# How do mutations change a minibinder for a Bacillales phage-like protein?

A tyrosine stands out on one helix of the target, a phage-like protein from Bacillales, offering a broad ring and a hydroxyl group beside a patch of methionine, isoleucine and phenylalanine. An 82-residue minibinder meets this site with its second and third helices. All structures and binding changes here are computed, and none is measured in the lab.

Target sequence: MKLVLRINGKPKTFTVSFVSGRMLRKTLEISKNTNFNNVTLEALDTLVEFVVELFEKQFTVDEFYDGIEADKLLQSVMDCIYQVTGKAAKALEPLSDPNA

Starting binder: SPPSPEERERVRRAYEAAREAYEELSEVLEEMGEEGEEELRELDRMFEQFERLREESESAQEAINVSGFYRMFFMTYLEQVQ

Here is the predicted structure of the unmutated complex.
Amino acid sequence: MKLVLRINGKPKTFTVSFVSGRMLRKTLEISKNTNFNNVTLEALDTLVEFVVELFEKQFTVDEFYDGIEADKLLQSVMDCIYQVTGKAAKALEPLSDPNA
Amino acid sequence: SPPSPEERERVRRAYEAAREAYEELSEVLEEMGEEGEEELRELDRMFEQFERLREESESAQEAINVSGFYRMFFMTYLEQVQ
């Protein structure tokens, strides 16, 4: 997965190819413990901290907030989480439905 | 401790909102024909995961949070494909 942030006025691309089981577990914990019907600053910080950890801390929380366009912030975070949870659903599929 | 009637109703509403978002996204992907088939299969797998996590919830608030989490996913991707 990829993320583009503006760092020092220039676009910089970050990549990660390995998603650990700890990161999957973390998405499940976030889904249980955060109310997304009323997104608070605390909830948003939790999601951004997850993205930073997912990208192996190649950038900081501050660099993410400073480098992402405001109208792309939630979409970018949710795209990252979607890819992690979608891969988890696919990995469990052989036990429930081997042909799906 | 068992959830109150108000908590049970909130759990039900949160689930229905997530399911409605999933159904709407599913419809849009179906209208795309072959271009949407892979995404539709991935969406169906995510909905099944959502239902398992919701059933495994240990509290009313946890079930509500899980439903809100998945609703936000479905709504975000619905906006992208429209």
């Amino acid at each position: 997965m990829k993320l583009v942030l503006r760092i020092n006025g220039k676009p910089k691309t970050f990549t990660v190819s390995f998603v650990s089981g700890r990161m999957l577990r973390k998405t499940l914990e976030i889904s249980k413990n955060t109310n997304f019907n009323n997104v608070t600053l605390e909830a948003l910080d939790t999601l951004v901290e997850f993205v930073v950890e997912l990208f192996e801390k190649q950038f900081t929380v501050d660099e993410f907030y400073d480098g992402i366009e405001a109208d792309k912030l939630l979409q970018s975070v949710m795209d990252c989480i979607y890819q992690v949870t979608g891969k988890a659903a696919k990995a469990l599929e052989p036990l429930s439905d081997p042909n799906a | 401790s068992p959830p109150s009637p108000e908590e049970r109703e909130r759990v039900r509403r949160a689930y229905e909102a997530a399911r409605e978002a999933y159904e709407e996204l599913s419809e849009v992907l179906e209208e795309m024909g072959e271009e949407g088939e892979e995404e539709l299969r991935e969406l169906d797998r995510m909905f099944e995961q959502f239902e398992r996590l919701r059933e495994e919830s240990e509290s009313a608030q946890e079930a509500i949070n899980v439903s809100g989490f998945y609703r936000m996913f479905f709504m975000t991707y619905l906006e992208q494909v429209q």

Every mutation is in the binder. Each variant is made from, and compared with, the template, meaning the best design so far. Mutations are dropped unless the variant becomes the new template.

## 1. What does F73M do on helix 3?

The variant is predicted to bind far better and becomes the template. Binder Phe73 rests against target Met78, Ile81 and Tyr82, and methionine keeps these partners while also reaching Thr85. A flexible chain probably fits this surface better than a rigid ring. The gain comes even though binder Arg45 loses its salt bridge to target Glu93.

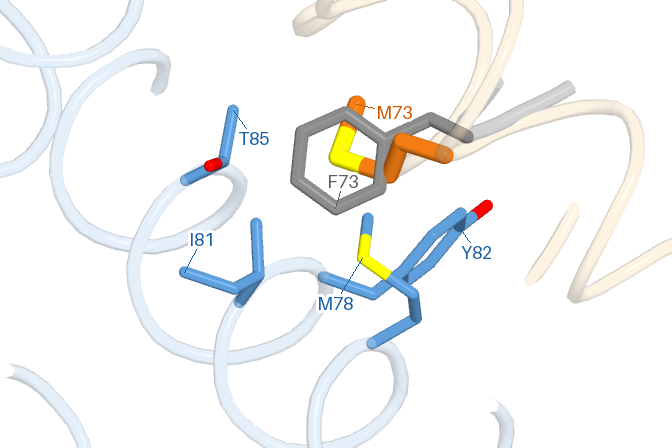
F73M with target Met78, Ile81, Tyr82 and Thr85, showing the old side chain in gray, the new in orange and the target's residues in blue. Throughout, dashed lines are the polar contacts of just the one model drawn; the discussion ignores those that don't recur across predictions.

## 2. How does N65Y+Y70Q fare?

Computed binding goes down sharply. On the template's helix 3, Asn65 hydrogen-bonds to the backbone of target Lys32 and lies against Thr34, while binder Tyr70 touches target Thr85. The variant cannot be placed reliably on the target, so its contacts are unknown, and neither mutation can be blamed alone.

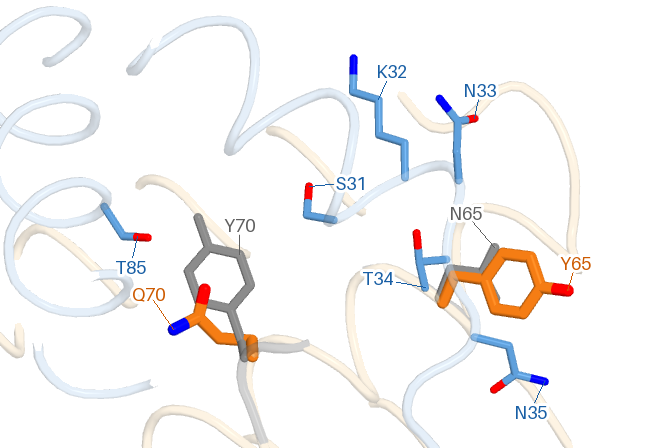
N65Y+Y70Q laid onto the template's pose, near target Lys32, Thr34 and Thr85.

## 3. What follows from L25M+M46Q?

This is expected to be a much weaker binder. Position 25, on helix 1, only grazes target Tyr82 with either side chain. On helix 2, binder Met46 covers target Tyr82, Thr85 and Gly86, whereas glutamine leaves Gly86 and hydrogen-bonds to Thr85 and the Tyr82 backbone. Those bonds may not repay the cost of taking an amide out of water, though M46Q is not tested alone.

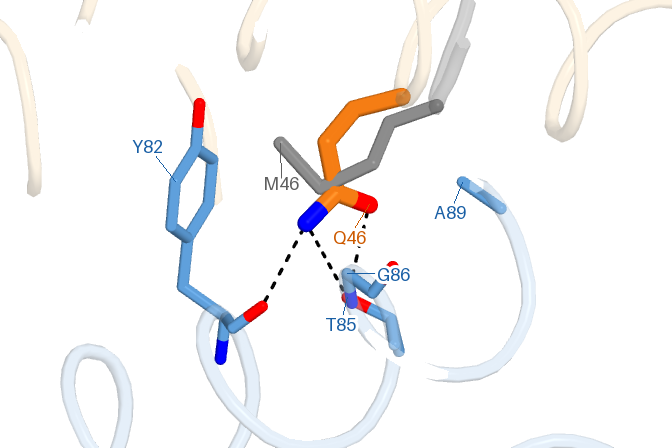
M46Q beside target Tyr82, Thr85, Gly86 and Ala89.

## 4. What happens with E42M+M46I on helix 2?

The modelled interface deteriorates. Both positions keep their target partners: Gly86 for residue 42, and Tyr82, Thr85 and Gly86 for residue 46. However, binder Gln49 loses target Ala89, and binder Met73 loses target Ile81. Branched isoleucine might shift how the helices sit, but either mutation could be responsible.

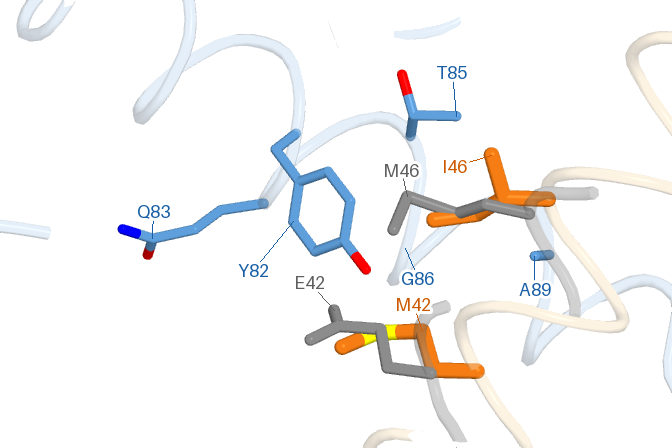
E42M+M46I with target Tyr82, Thr85 and Gly86.

## 5. How does E39S+R45P affect binding?

By the model, the variant is less likely to bind. Position 39 has no lasting target contact before or after. Binder Arg45 lies along target Lys90 and Glu93, while proline meets Ala89 and Glu93. Proline removes a positive charge near that glutamate and lacks the backbone NH a helix uses for hydrogen bonding, so it may unsettle helix 2.

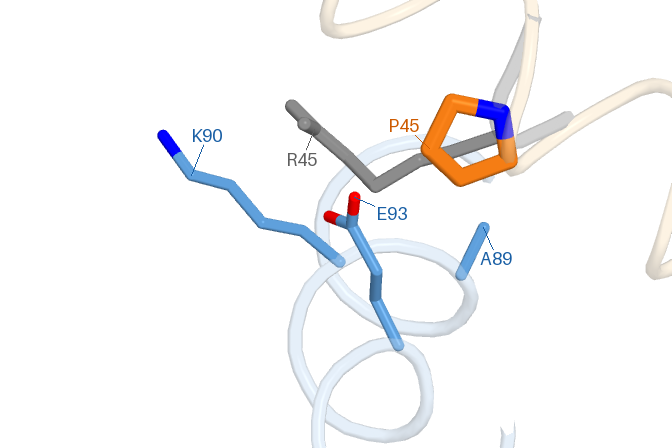
R45P near target Ala89, Lys90 and Glu93.

## 6. What about E39N+R45P?

It too is predicted to bind worse. Binder Asn39 finds no steady partner, Pro45 again meets target Ala89 and Glu93, and in both proline variants binder Glu42 loses target Gly86. The shared proline is the natural suspect, although both also remove binder Glu39.

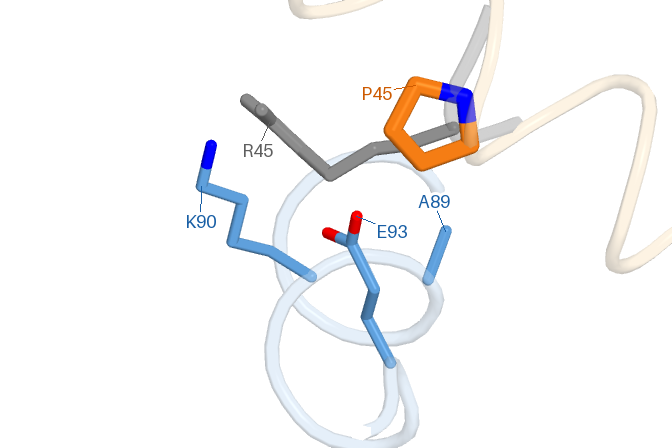
R45P in this variant, with target Ala89, Lys90 and Glu93.

## 7. What is the effect of L53D?

The modelled interface deteriorates severely. Leu53, on binder helix 2, sits against target Leu28, which aspartate hardly reaches. The likely cause is that a short, charged side chain cannot replace the hydrophobic contact between leucines.

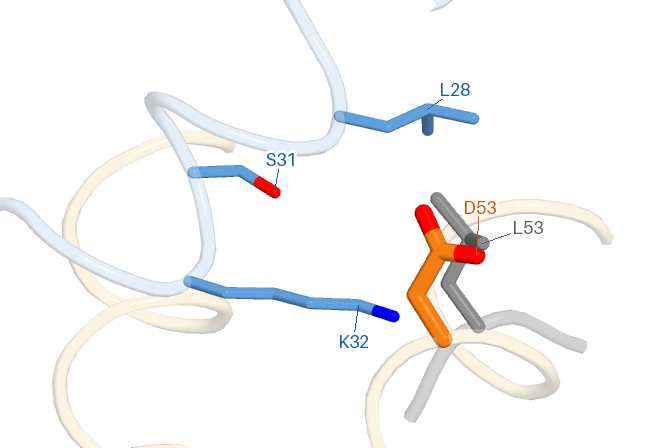
L53D beside target Leu28, Ser31 and Lys32.

## 8. How does N65E+M72Y turn out?

The variant is far less likely to bind, by the model, and has no dependable position on the target. It replaces binder Asn65, which bonds to the backbone of target Lys32, and binder Met72, which nestles against target Phe36 and Met78. A glutamate side chain cannot donate a hydrogen bond and tyrosine may be too bulky, but their effects cannot be separated.

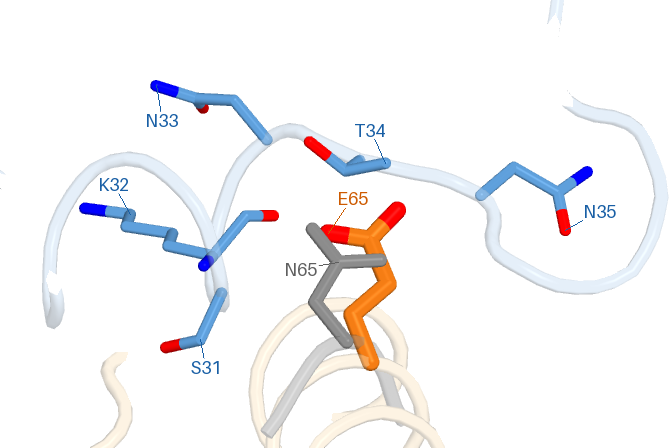
N65E near target Lys32, Asn33 and Thr34.

## 9. What does Q49S+R52L do on helix 2?

Computed binding goes down. Binder Gln49 leans on target Ala89, whereas serine only brushes Ala89 and Leu92. Binder Arg52 reaches target Pro94, whereas leucine finds no regular partner. Long side chains seem useful for spanning the gap here, though neither mutation is isolated.

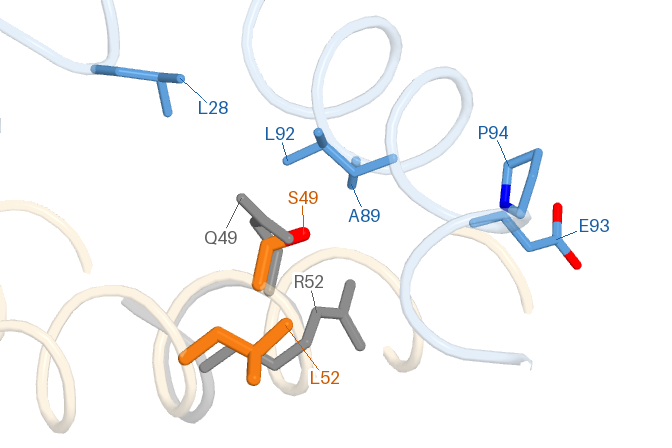
Q49S+R52L with target Ala89, Leu92 and Pro94.

## 10. What comes of N65L alone?

It is predicted to bind far worse, with no trustworthy bound arrangement. Leucine is close to asparagine in size, but its side chain cannot hydrogen-bond to the backbone of target Lys32. Tyrosine and glutamate here also accompany large losses, suggesting that this spot needs both the short reach and the hydrogen-bond donor of asparagine.

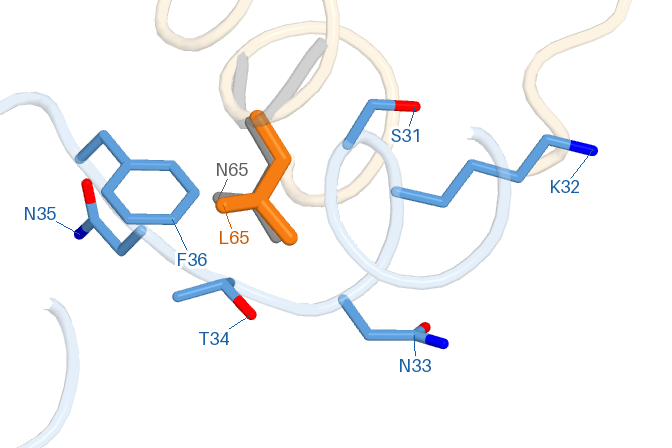
N65L laid onto the template's pose, near target Lys32, Thr34 and Phe36.

## 11. How does Y70F+Q80A compare with the template?

It is expected to be a weaker binder. Phenylalanine at 70 still touches target Thr85 but lacks the tyrosine hydroxyl. Near the end of helix 3, alanine at 80 keeps little of glutamine's contact with target Gln75. Either trimming could matter, and a restored salt bridge from binder Arg45 to target Glu93 does not make up the difference.

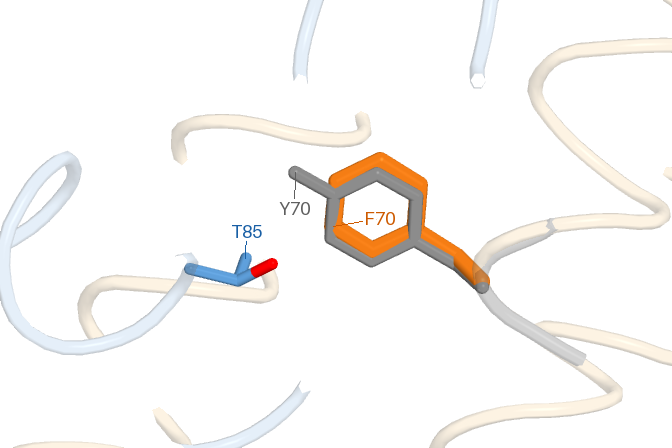
Y70F beside target Thr85.

## 12. What does E42M do by itself?

The variant is predicted to bind worse. Binder Glu42 touches target Gly86, and methionine keeps that contact and adds Tyr82, while binder Arg45 regains its salt bridge. The contacts do not explain the decline. It does mean that the loss in variant 4 need not come from M46I.

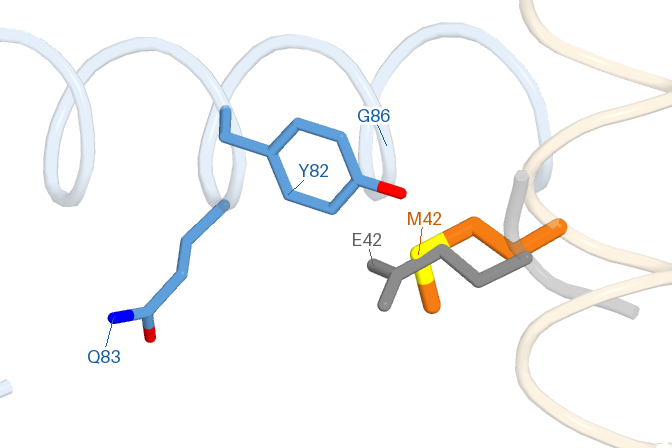
E42M with target Tyr82, Gln83 and Gly86.

## 13. What happens with M72W on helix 3?

Computed binding falls steeply. Like binder Met72, tryptophan contacts target Phe36 and Met78, and it extends further to target Val39 and Leu47. Touching more of the target need not mean fitting it, and the large, rigid ring may crowd this hydrophobic patch. That would also fit the earlier variant with tyrosine here.

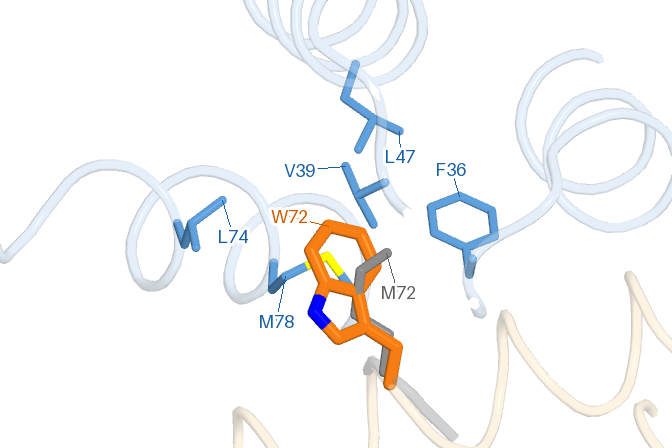
M72W among target Phe36, Val39, Leu47, Leu74 and Met78.

## 14. What happens with F69M on the same helix?

The modelled interface improves, and this variant becomes the template. Methionine keeps the ring's target partners, Ile30, Ser31, Phe36 and Ile81. Nearby, binder Met72 gains target Leu74, and binder Val66 shifts from target Lys32 to Ser31. The salt bridge from binder Arg45 to target Glu93 also returns. A slimmer, flexible side chain plausibly lets its neighbours settle.

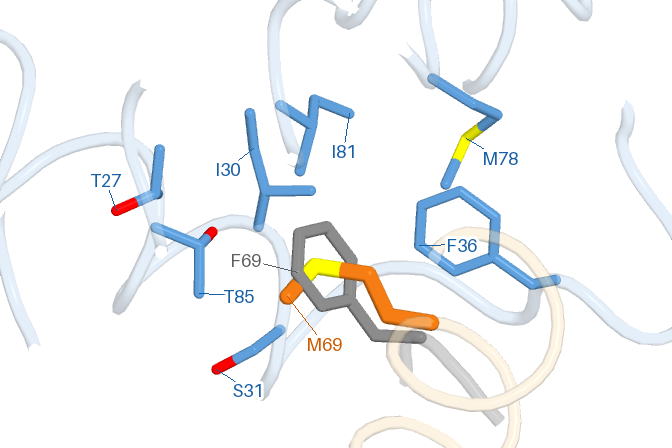
F69M among target Ile30, Ser31, Phe36 and Ile81.

## 15. How does V66I fare?

Computed binding is about the same, so the template stays. Isoleucine adds a contact with target Lys32 and keeps valine's hold on target Ser31. The hydrogen bond there runs from backbone to backbone, which may be why a slightly larger side chain matters little.

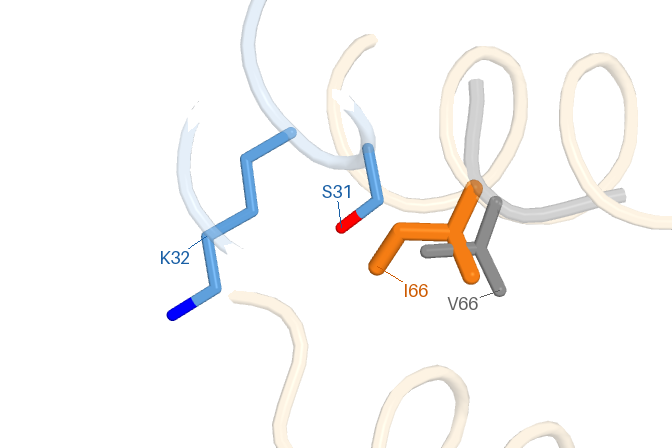
V66I beside target Ser31 and Lys32.

## 16. What follows from Y77R+Q80E on helix 3?

The variant is expected to be a stronger binder, and both mutations join the template. Arginine at 77 lies against target Tyr82, as tyrosine does. Binder Gln80 hydrogen-bonds to target Asp79, whereas glutamate bonds to and rests on target Gln75, despite the like charge of Asp79 nearby. Binder Glu39 also gains a hydrogen bond to target Tyr82, while binder Met73 loses target Met78. The rearranged polar contacts may explain the gain, but the credit belongs to the pair.

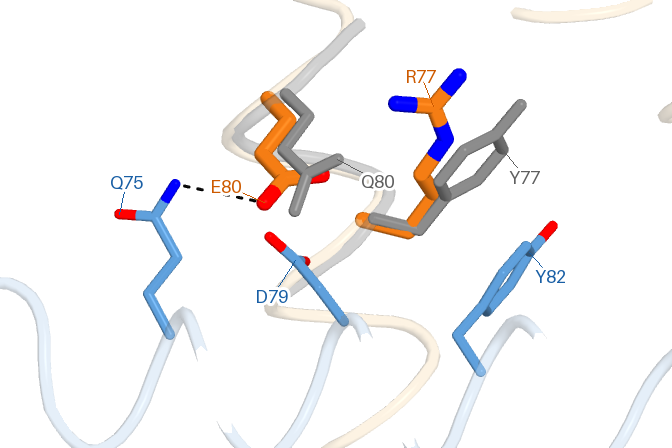
Y77R+Q80E with target Gln75, Asp79 and Tyr82.

## 17. What does E42M do in this template?

Predicted binding is essentially unchanged, and the mutation is not kept. Binder Glu42 now has no persistent target contact, while methionine reaches target Tyr82 and Gly86. As in variant 12, the added contact brings no benefit, but the earlier penalty is absent, so the effect appears to depend on the surrounding design.

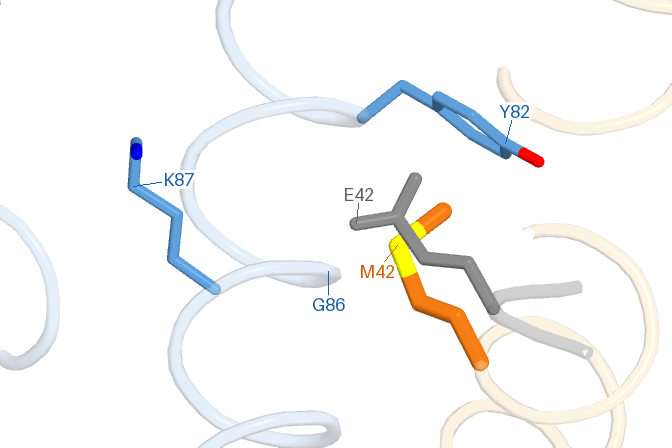
E42M near target Tyr82, Gly86 and Lys87.

## 18. How does R45K+M69E affect binding?

The model makes this variant less likely to bind. Lysine at 45 keeps the salt bridge to target Glu93 but loses Lys90. Glutamate at 69 hydrogen-bonds to target Ser31 and still touches Phe36, but gives up Ile30 and Ile81. A charge in this hydrophobic patch is the likelier cause, though the mutations are not separated.

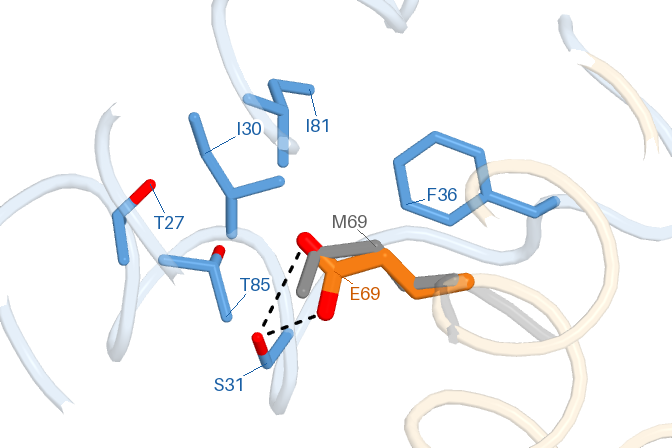
M69E among target Ile30, Ser31, Phe36 and Ile81.

## Where do the variants lead?

The best design is variant 16, which carries F69M+F73M+Y77R+Q80E. It is predicted to bind far better than the start, and its interface is modelled with confidence.

Final binder: SPPSPEERERVRRAYEAAREAYEELSEVLEEMGEEGEEELRELDRMFEQFERLREESESAQEAINVSGMYRMMFMTRLEEVQ

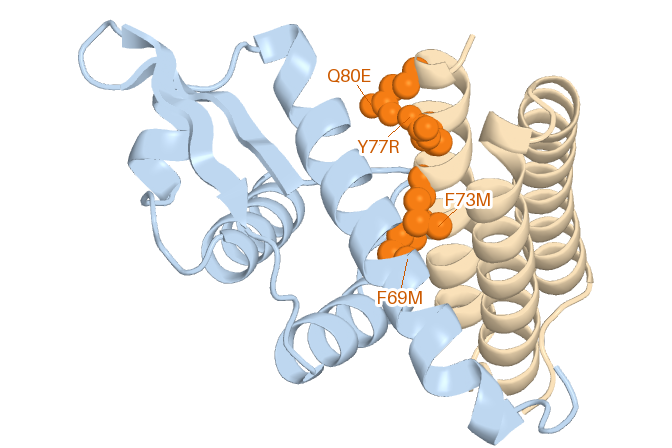
The final complex, with the target pale blue, the binder pale orange and the side chains that differ from the start as orange spheres.

## What does this target want from a binder?

The predictions favor flexible, hydrophobic side chains at the centre: methionines at binder positions 69, 72 and 73 over target Phe36, Met78 and Ile81, and binder Met46 against target Tyr82 and Thr85. To one side, they favor binder Asn65 for its bond to the backbone of target Lys32, and binder Leu53 against target Leu28. Position 66 accepts valine or isoleucine.

Around the rim, they favor polar side chains with reach, namely binder Arg45, Gln49, Arg52, Arg77 and Glu80, although that evidence comes from paired mutations.

The clearest things to avoid in the predictions are replacing binder Asn65, aspartate at 53 and tryptophan at 72. Phenylalanine trails methionine at 69 and 73, and methionine at 42 is neutral at best. Less certainly, the predictions also argue against proline at 45, glutamine at 46 and a negative charge at 69.